How does a helical protein grip a site that mixes greasy side chains, hydroxyl groups, charges and exposed loop backbone? Covering nonpolar surface is generally favorable, but a polar group that loses its water needs a new partner. This is the problem posed by the target, an HNH domain-containing protein from Eubacteriales, to an 87-residue minibinder.

Target sequence: MARSIMQVGRYCYICKKEYNLYTTTNLEEHHVFGGPLRSLSEHYGLKVYLCHRHHNEPPTGVHFDATARWRLERDAKRAFDQRHGAGMLDKLIKKVQEDKADAV

Starting binder: SLERELKRVIQEIARLLIQFFRHVGRMKKAERALAKDPGNIFLQRKIRSAKRKMEPLKKEINALQREKHRLERAIFIANGGHPDDFN

Predicted complex (target, then binder):
Amino acid sequence: MARSIMQVGRYCYICKKEYNLYTTTNLEEHHVFGGPLRSLSEHYGLKVYLCHRHHNEPPTGVHFDATARWRLERDAKRAFDQRHGAGMLDKLIKKVQEDKADAV
Amino acid sequence: SLERELKRVIQEIARLLIQFFRHVGRMKKAERALAKDPGNIFLQRKIRSAKRKMEPLKKEINALQREKHRLERAIFIANGGHPDDFN
């Protein structure tokens, strides 16, 4: 299991990022890119901790809030590209999606 | 007891989080309305008011989260844990 490249420590990423609120209870791990991209998220540490309210609770949970998802993807891209080069996450996602489409 | 104190702190954090996120809801509702009516000064004021009310709640919640951590550490040590093993 890779460590997150998006945060150090165990706290709700969204509570901290959006509100500077430090929440350490009821944390769930969230992979920023899911479905066919979940293993990419795990391998490169594109994952955060979220409290239940920001993970799975309507209307603020990332599964119910497209803006929150977009912000996590933006932050994951920034963290990845800072480490691996500008534009590199977009290229990697495209490659993974092409490889899965070819295997079908 | 330490456990009783911890329970009270956890309950107070939960109570304050409910209040905090009620203001977040008010703020986000006003933000959505403002996107449809840019420049509406009353909506801008509602957003600022919600943010102002969130600030003391945030400070209190963050302080209680630190107290929660101290109590959890104290209980861990009281139960025979080594301080270096507490996270």
């Amino acid at each position: 299991m890779a460590r997150s490249i998006m945060q150090v420590g165990r706290y709700c990423y969204i509570c901290k990022k959006e509100y500077n609120l430090y929440t350490t209870t009821n944390l769930e791990e969230h992979h920023v890119f899911g479905g066919p991209l979940r293993s990419l998220s795990e391998h490169y540490g594109l994952k955060v901790y979220l409290c239940h309210r920001h993970h799975n609770e309507p209307p603020t949970g990332v599964h119910f809030d497209a803006t929150a998802r977009w912000r996590l993807e933006r932050d994951a891209k920034r963290a990845f590209d800072q480490r691996h080069g500008a534009g590199m996450l977009d290229k990697l996602i495209k490659k993974v999606q092409e490889d899965k489409a070819d295997a079908v | 007891s330490l456990e009783r104190e911890l329970k009270r702190v956890i309950q107070e954090i939960a109570r304050l989080l409910i209040q905090f996120f009620r203001h977040v809801g008010r703020m986000k509702k006003a933000e959505r309305a403002l996107a449809k009516d840019p420049g509406n000064i009353f909506l801008q004021r509602k957003i600022r008011s919600a943010k102002r009310k969130m600030e003391p709640l945030k400070k209190e919640i963050n302080a209680l989260q630190r107290e929660k951590h101290r109590l959890e550490r104290a209980i861990f040590i009281a139960n025979g844990g080594h301080p270096d093993d507490f996270n």

At the start, the binder's first helix sets F20, F21 and V24 against target Y19. Both phenylalanines also meet target L21, and F21 reaches target R53 and H54. On the binder's second helix, M54, K58, I61, N62, Q65 and K68 follow the target from Y19 along a loop to T25.

All structures and outcomes here are computed, and none is confirmed by experiment. Each variant is made from, and compared with, the current lead, which is initially the starting binder.

## Variant 1

Does K58→F confer improved recognition of the target?

Result: No, predicted recognition worsens sharply. Binder K58 hydrogen-bonds to the backbone of target Y19 and lies against target L21. With phenylalanine, the binder cannot be placed reliably, so the new contacts are unknown. A rigid ring may be too bulky here. The lead is unchanged.

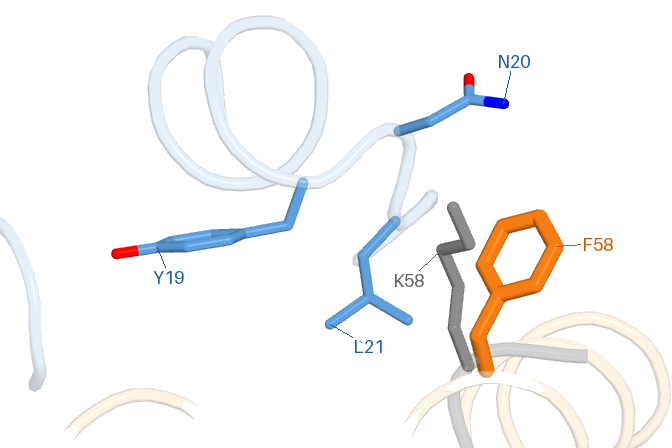
K58→F near target Y19, N20 and L21, with the old side chain gray, the new one orange and target residues blue. Dashes in these pictures mark polar contacts in a single prediction; the text counts only contacts that most of the models share.

## Variant 2

Does F20→L/I61→L sacrifice binding strength?

Result: Yes, predicted strength is sacrificed. Binder F20 covers target Y19 and L21, while binder I61 meets that leucine from the other helix. Both replacements remain hydrophobic, which suggests that shape matters, but there is no dependable model of the complex and neither can be blamed alone. The pair is dropped.

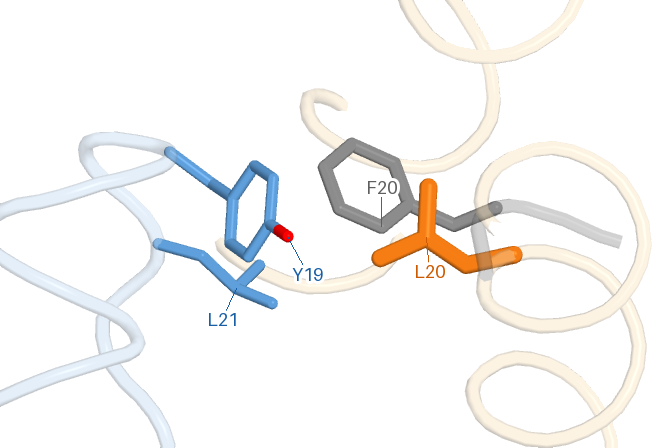
F20→L beside target Y19 and L21.

## Variant 3

Say whether A14→E raises binding.

Result: It does, in the prediction. On the first helix, binder A14 has no lasting contact with the target. The longer, negatively charged glutamate forms a salt bridge with target R53, the likely source of the gain. Binder Q65 also picks up contact with target T23. This variant becomes the current lead.

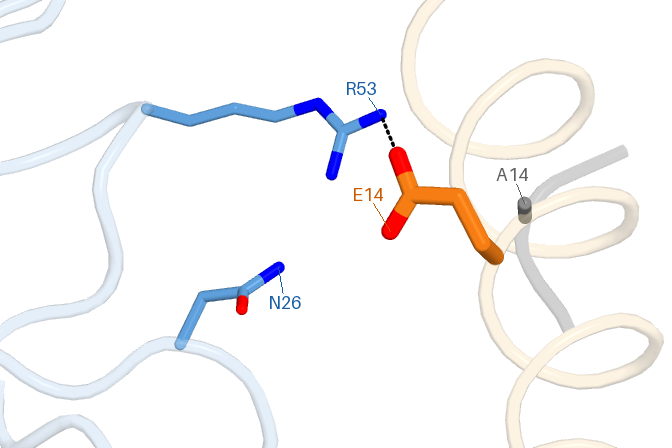
A14→E with target N26 and R53.

## Variant 4

Does N62→I confer improved recognition of the target?

Result: No; predicted recognition is essentially unaffected. The amide of binder N62 hydrogen-bonds to the backbone of target N20 and Y22. Isoleucine cannot do so and keeps only the contact with target L21. Other packing on target L21 and T23 is lost, while binder K28 gains a salt bridge to target D65, which may compensate. The lead keeps N62.

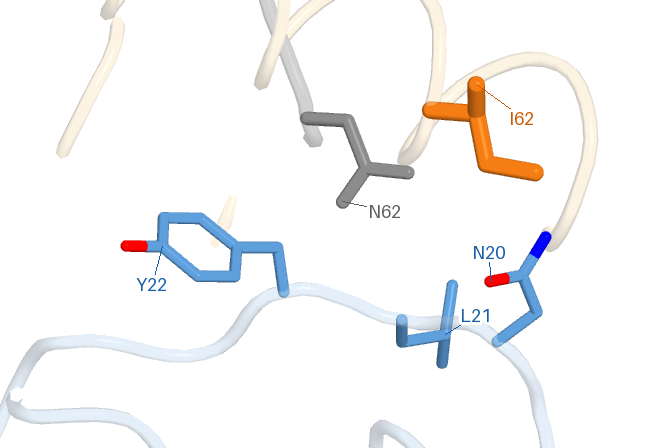
N62→I beside target N20, L21 and Y22.

## Variant 5

Does F21→M/I61→N sacrifice binding strength?

Result: Yes, much of the predicted strength is lost. Binder F21 spans target Y19, L21, R53 and H54, and binder I61 rests on target L21. The variant has no trustworthy bound arrangement and is discarded. Losing the broad aromatic face is a plausible cause, though it cannot be separated from the polar replacement at 61.

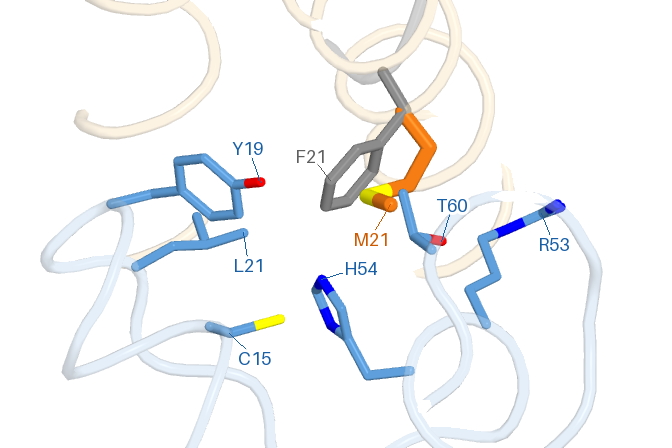
F21→M among target Y19, L21, R53 and H54.

## Variant 6

Say whether I10→F/V24→M raises binding.

Result: It doesn't; it lowers predicted binding. Binder position 10, previously unengaged, now touches target T25, to which binder E14 also hydrogen-bonds. Binder M24 keeps valine's contact with target Y19 and adds target T60. However, binder F21 leaves target Y19 and L21, and binder K58 loses its bond to the target backbone. The larger side chains may gain peripheral contacts by shifting central ones. Neither is kept.

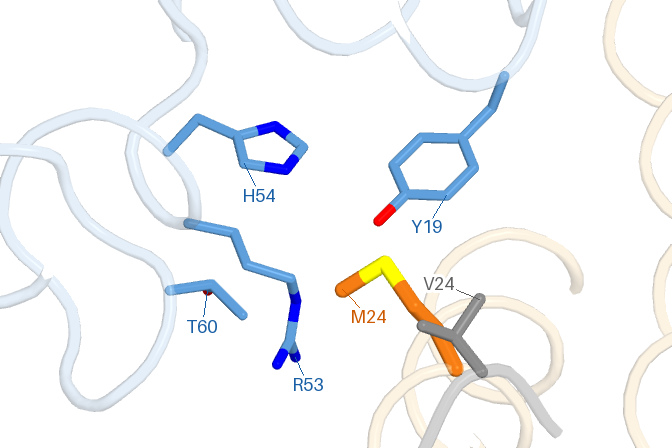
V24→M with target Y19, R53, H54 and T60.

## Variant 7

Does F21→Y/K28→I confer improved recognition of the target?

Result: No, modelled recognition worsens greatly. Tyrosine adds a hydroxyl to the well-surrounded ring of binder F21, and isoleucine removes the charge of binder K28, which only grazes target Y19. The hydroxyl may be hard to accommodate, but with paired replacements and no reliable placement, that is conjecture. The lead stands.

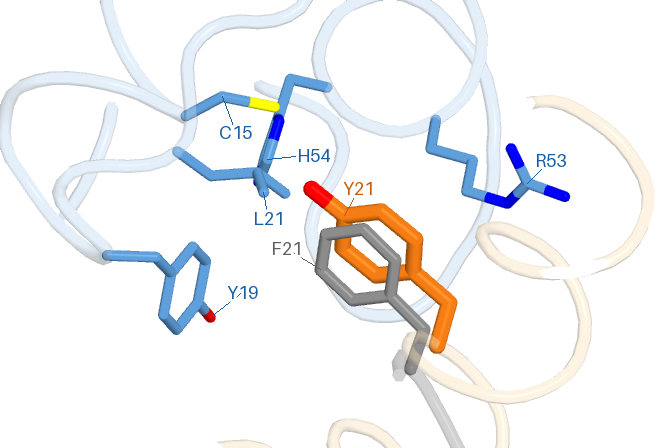
F21→Y among target C15, Y19, L21, R53 and H54.

## Variant 8

Does I18→D/K58→A sacrifice binding strength?

Result: No, predicted strength improves. Binder I18 only brushes target R53, whereas aspartate joins binder E14 in salt-bridging it. Alanine at 58 gives up lysine's bond to the backbone of target Y19 and most of its packing. Binder L17 gains contact with target T23, while binder F21 and N62 lose some packing. The new charge pair plausibly outweighs the losses, although neither replacement is tested alone. Both enter the current lead.

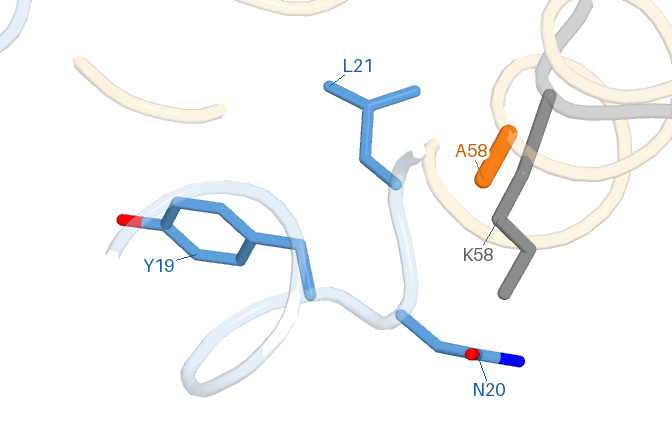
K58→A near target Y19, N20 and L21.

## Variant 9

Say whether I61→S/K68→F raises binding.

Result: It does, as modelled. Serine largely withdraws binder position 61 from target L21, which binder L17 now contacts. Phenylalanine at 68 forfeits lysine's hydrogen bond to target T24 but stays against target T25, where a ring may suit the threonine's methyl group. The contacts do not settle which replacement helps. Both are carried forward.

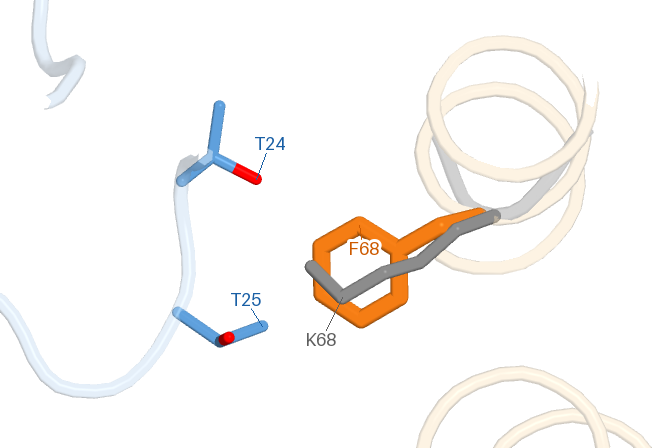
K68→F beside target T24 and T25.

## Variant 10

Does Q65→E confer improved recognition of the target?

Result: Yes, predicted recognition improves. Binder Q65 lies against target Y22 and T24, hydrogen-bonding to the backbone of the first and the side chain of the second. Glutamate loses the bond to target Y22, but packs along target Y22, T23 and T24 and bonds to both backbone and side chain of T24. A carboxylate probably suits this neighboring backbone NH and hydroxyl, since it can accept from both. E65 joins the current lead.

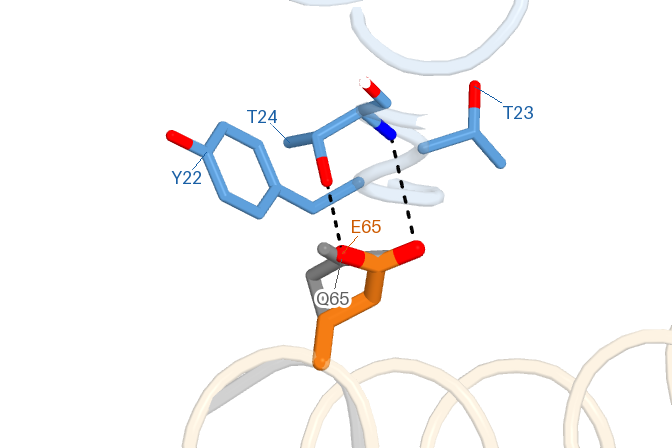
Q65→E against target Y22, T23 and T24.

## Variant 11

Does L17→Y/S61→I sacrifice binding strength?

Result: Yes, computed strength falls steeply. Binder Y17 keeps leucine's contacts with target L21 and T23 and adds a hydrogen bond to the latter. Binder I61 and N62 regain target L21, while binder F21 loses it. These contacts hardly explain so large a fall, though the enlarged side chains may crowd each other around the target leucine. The lead keeps L17 and S61.

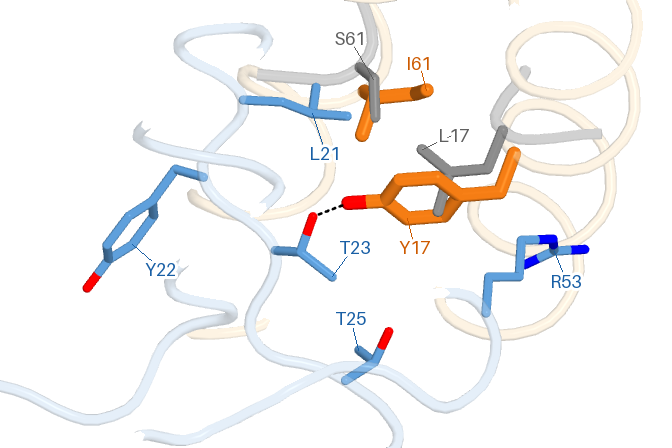
L17→Y/S61→I around target L21, Y22 and T23.

## Variant 12

Say whether F68→Y raises binding.

Result: It doesn't; predicted binding is flat. Either ring at binder position 68 rests on target T25, and the added hydroxyl appears to find no partner on the target. F68 stays.

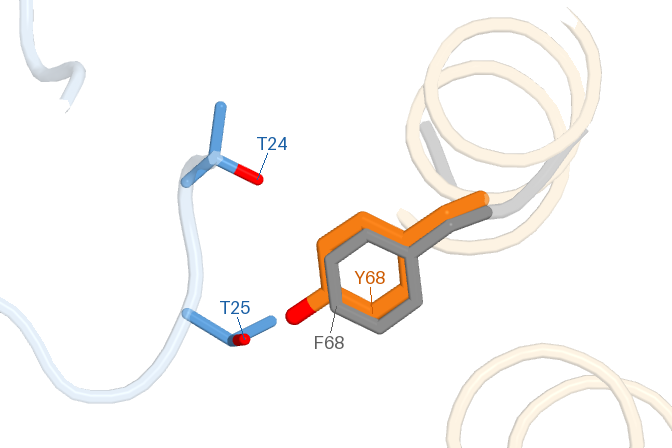
F68→Y beside target T24 and T25.

## Variant 13

Does S61→W/E65→T confer improved recognition of the target?

Result: No, predicted recognition is far poorer. Binder S61 scarcely reaches target L21, while binder E65 engages the target loop from Y22 to T24. The variant's placement is too uncertain to assign contacts. Tryptophan may be too large, threonine may be too short to reproduce glutamate's bonds, or both. The lead is unchanged.

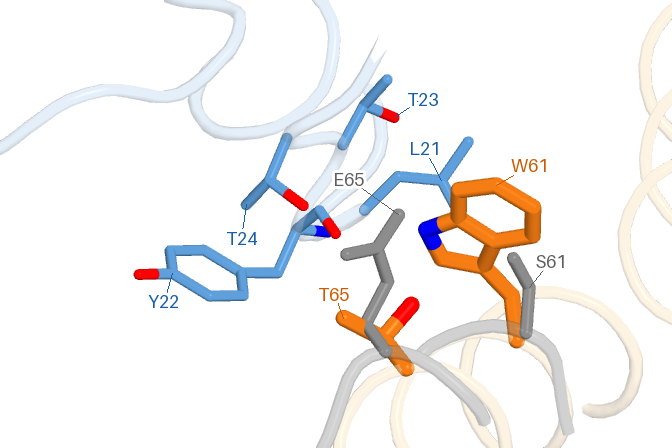
S61→W/E65→T along target L21, Y22, T23 and T24.

## Variant 14

Does N62→D/E65→V sacrifice binding strength?

Result: Yes, expected strength declines. The hydrogen bonds from binder N62 to target N20 and Y22 disappear, as do those from binder E65 to target T24. Valine still meets target Y22, and aspartate just skims it. Binder I10, I13 and E14 gain contacts with target T25, apparently too little to replace the polar hold on the loop. Neither replacement is kept.

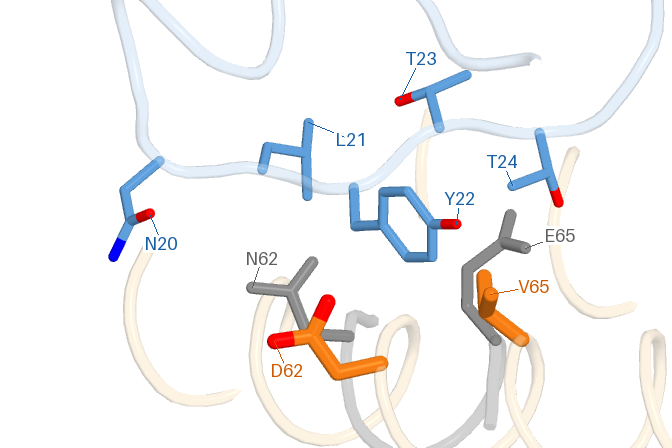
N62→D/E65→V along the target from N20 to T24.

## Variant 15

Say whether N62→R raises binding.

Result: It doesn't; it lowers modelled binding. Where asparagine bonds to the backbone of target N20 and Y22, arginine bonds to that of target Y19 and N20 and leans on target L21. Binder E14 and F21 gain some contacts, but F21 loses target L21, and binder E65 loses target T23 and its bond to the target T24 backbone. The long side chain may disturb its neighbor's fit to the loop. N62 remains.

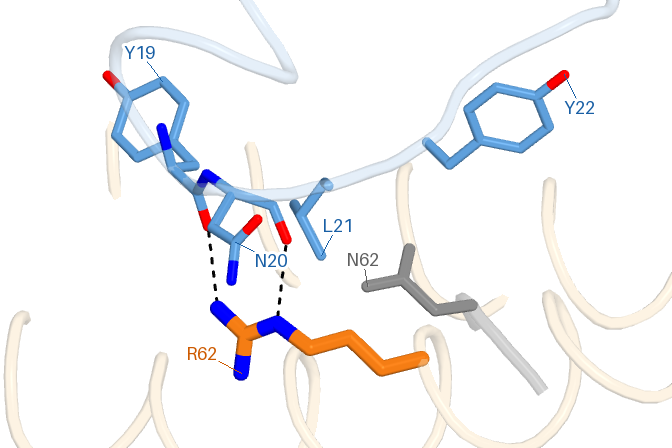
N62→R with target Y19, N20, L21 and Y22.

## Variant 16

Does F20→I/F68→I confer improved recognition of the target?

Result: No; computed recognition is about the same. Binder position 20 keeps target L21 but loses target Y19, and binder position 68 nearly lets go of target T25. Binder L17 and F21 shed some packing, while F21 reaches target C15 and T60 and binder E14 bonds to target N26. These shifts may balance, and neither replaced ring seems indispensable. The lead retains both phenylalanines.

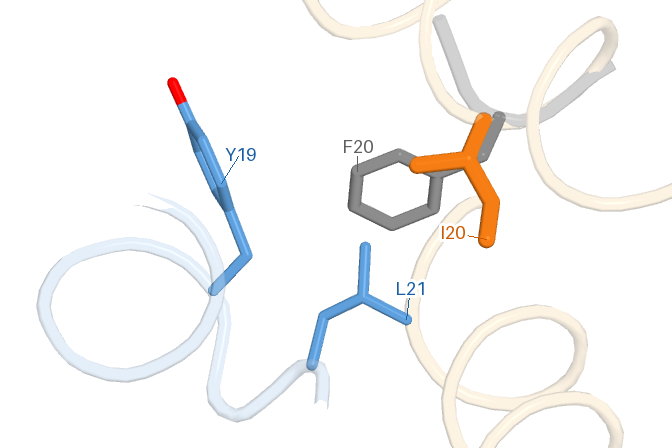
F20→I beside target Y19 and L21.

## Variant 17

Does F20→L/N62→M sacrifice binding strength?

Result: Yes, the predicted sacrifice is large. Binder L20 holds target L21 but loses target Y19, and methionine cannot reproduce asparagine's bonds to the backbone of target N20 and Y22. Although binder E14 gains hydrogen bonds, binder L17 and F21 leave target L21, and binder E65 leaves target Y22. Isoleucine is tolerated at each position in other variants, so this wider loosening may matter more than the direct losses. The pair is dropped.

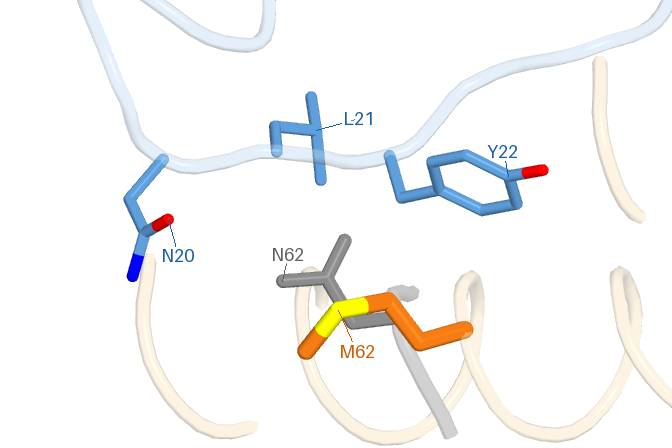
N62→M beside target N20, L21 and Y22.

## Variant 18

Say whether H82→N raises binding.

Result: It doesn't; predicted binding is flat. Binder position 82 lies in a loop where neither histidine nor asparagine keeps contact with the target, which probably explains the indifference. H82 stays.

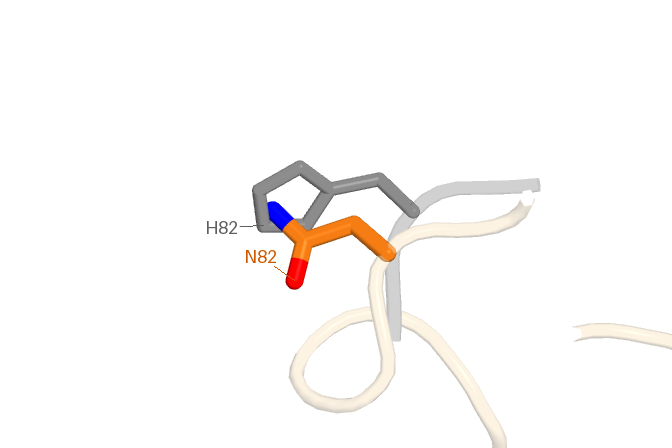
H82→N, with no target residue near enough to be drawn.

## The final lead

The highest-ranked design is variant 10, carrying A14→E/I18→D/K58→A/I61→S/Q65→E/K68→F. It is predicted to bind far better than the starting binder, and its interface is modelled with confidence.

Final sequence: SLERELKRVIQEIERLLDQFFRHVGRMKKAERALAKDPGNIFLQRKIRSAKRKMEPLAKESNALEREFHRLERAIFIANGGHPDDFN

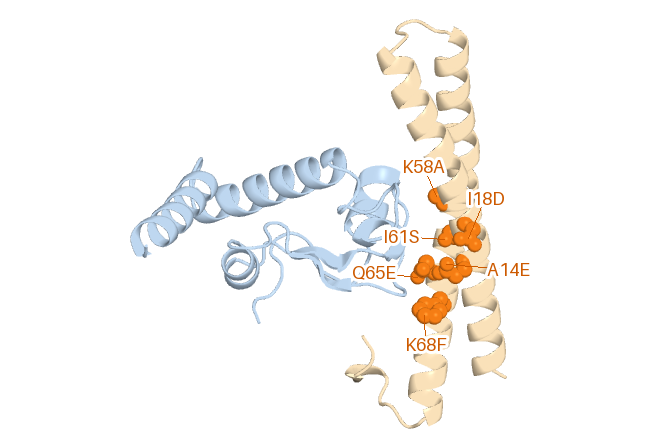
The final complex, with the target pale blue, the binder pale orange and side chains that differ from the start as orange spheres.

## What this target wants

The predictions favor a hydrophobic center flanked by well-placed polar groups. Binder L17, F20, F21, V24 and M54 cover target Y19 and L21, with F21 extending to target R53 and H54. On one flank, acidic side chains at binder positions 14 and 18 pair with target R53. On the other, binder N62 bonds to the target loop's backbone and binder E65 to target T24. Of the retained replacements, only the glutamates at 14 and 65 are shown to help on their own.

The favored binder also has small side chains at 58 and 61, each introduced alongside another replacement. Position 68, over target T25, is permissive: phenylalanine and tyrosine fare alike, and isoleucine is tolerated there together with isoleucine at 20.

On the binder, the predictions argue directly against phenylalanine at 58 and arginine at 62, although isoleucine at 62 is neutral. Paired replacements suggest also avoiding changes to F21, leucine at 20, added bulk at 10 and 24 or at 17 and 61, and short branched residues at 65. Extra contacts alone are a poor guide, since several variants gain them, lose others around target L21 and its loop, and are predicted to bind less well.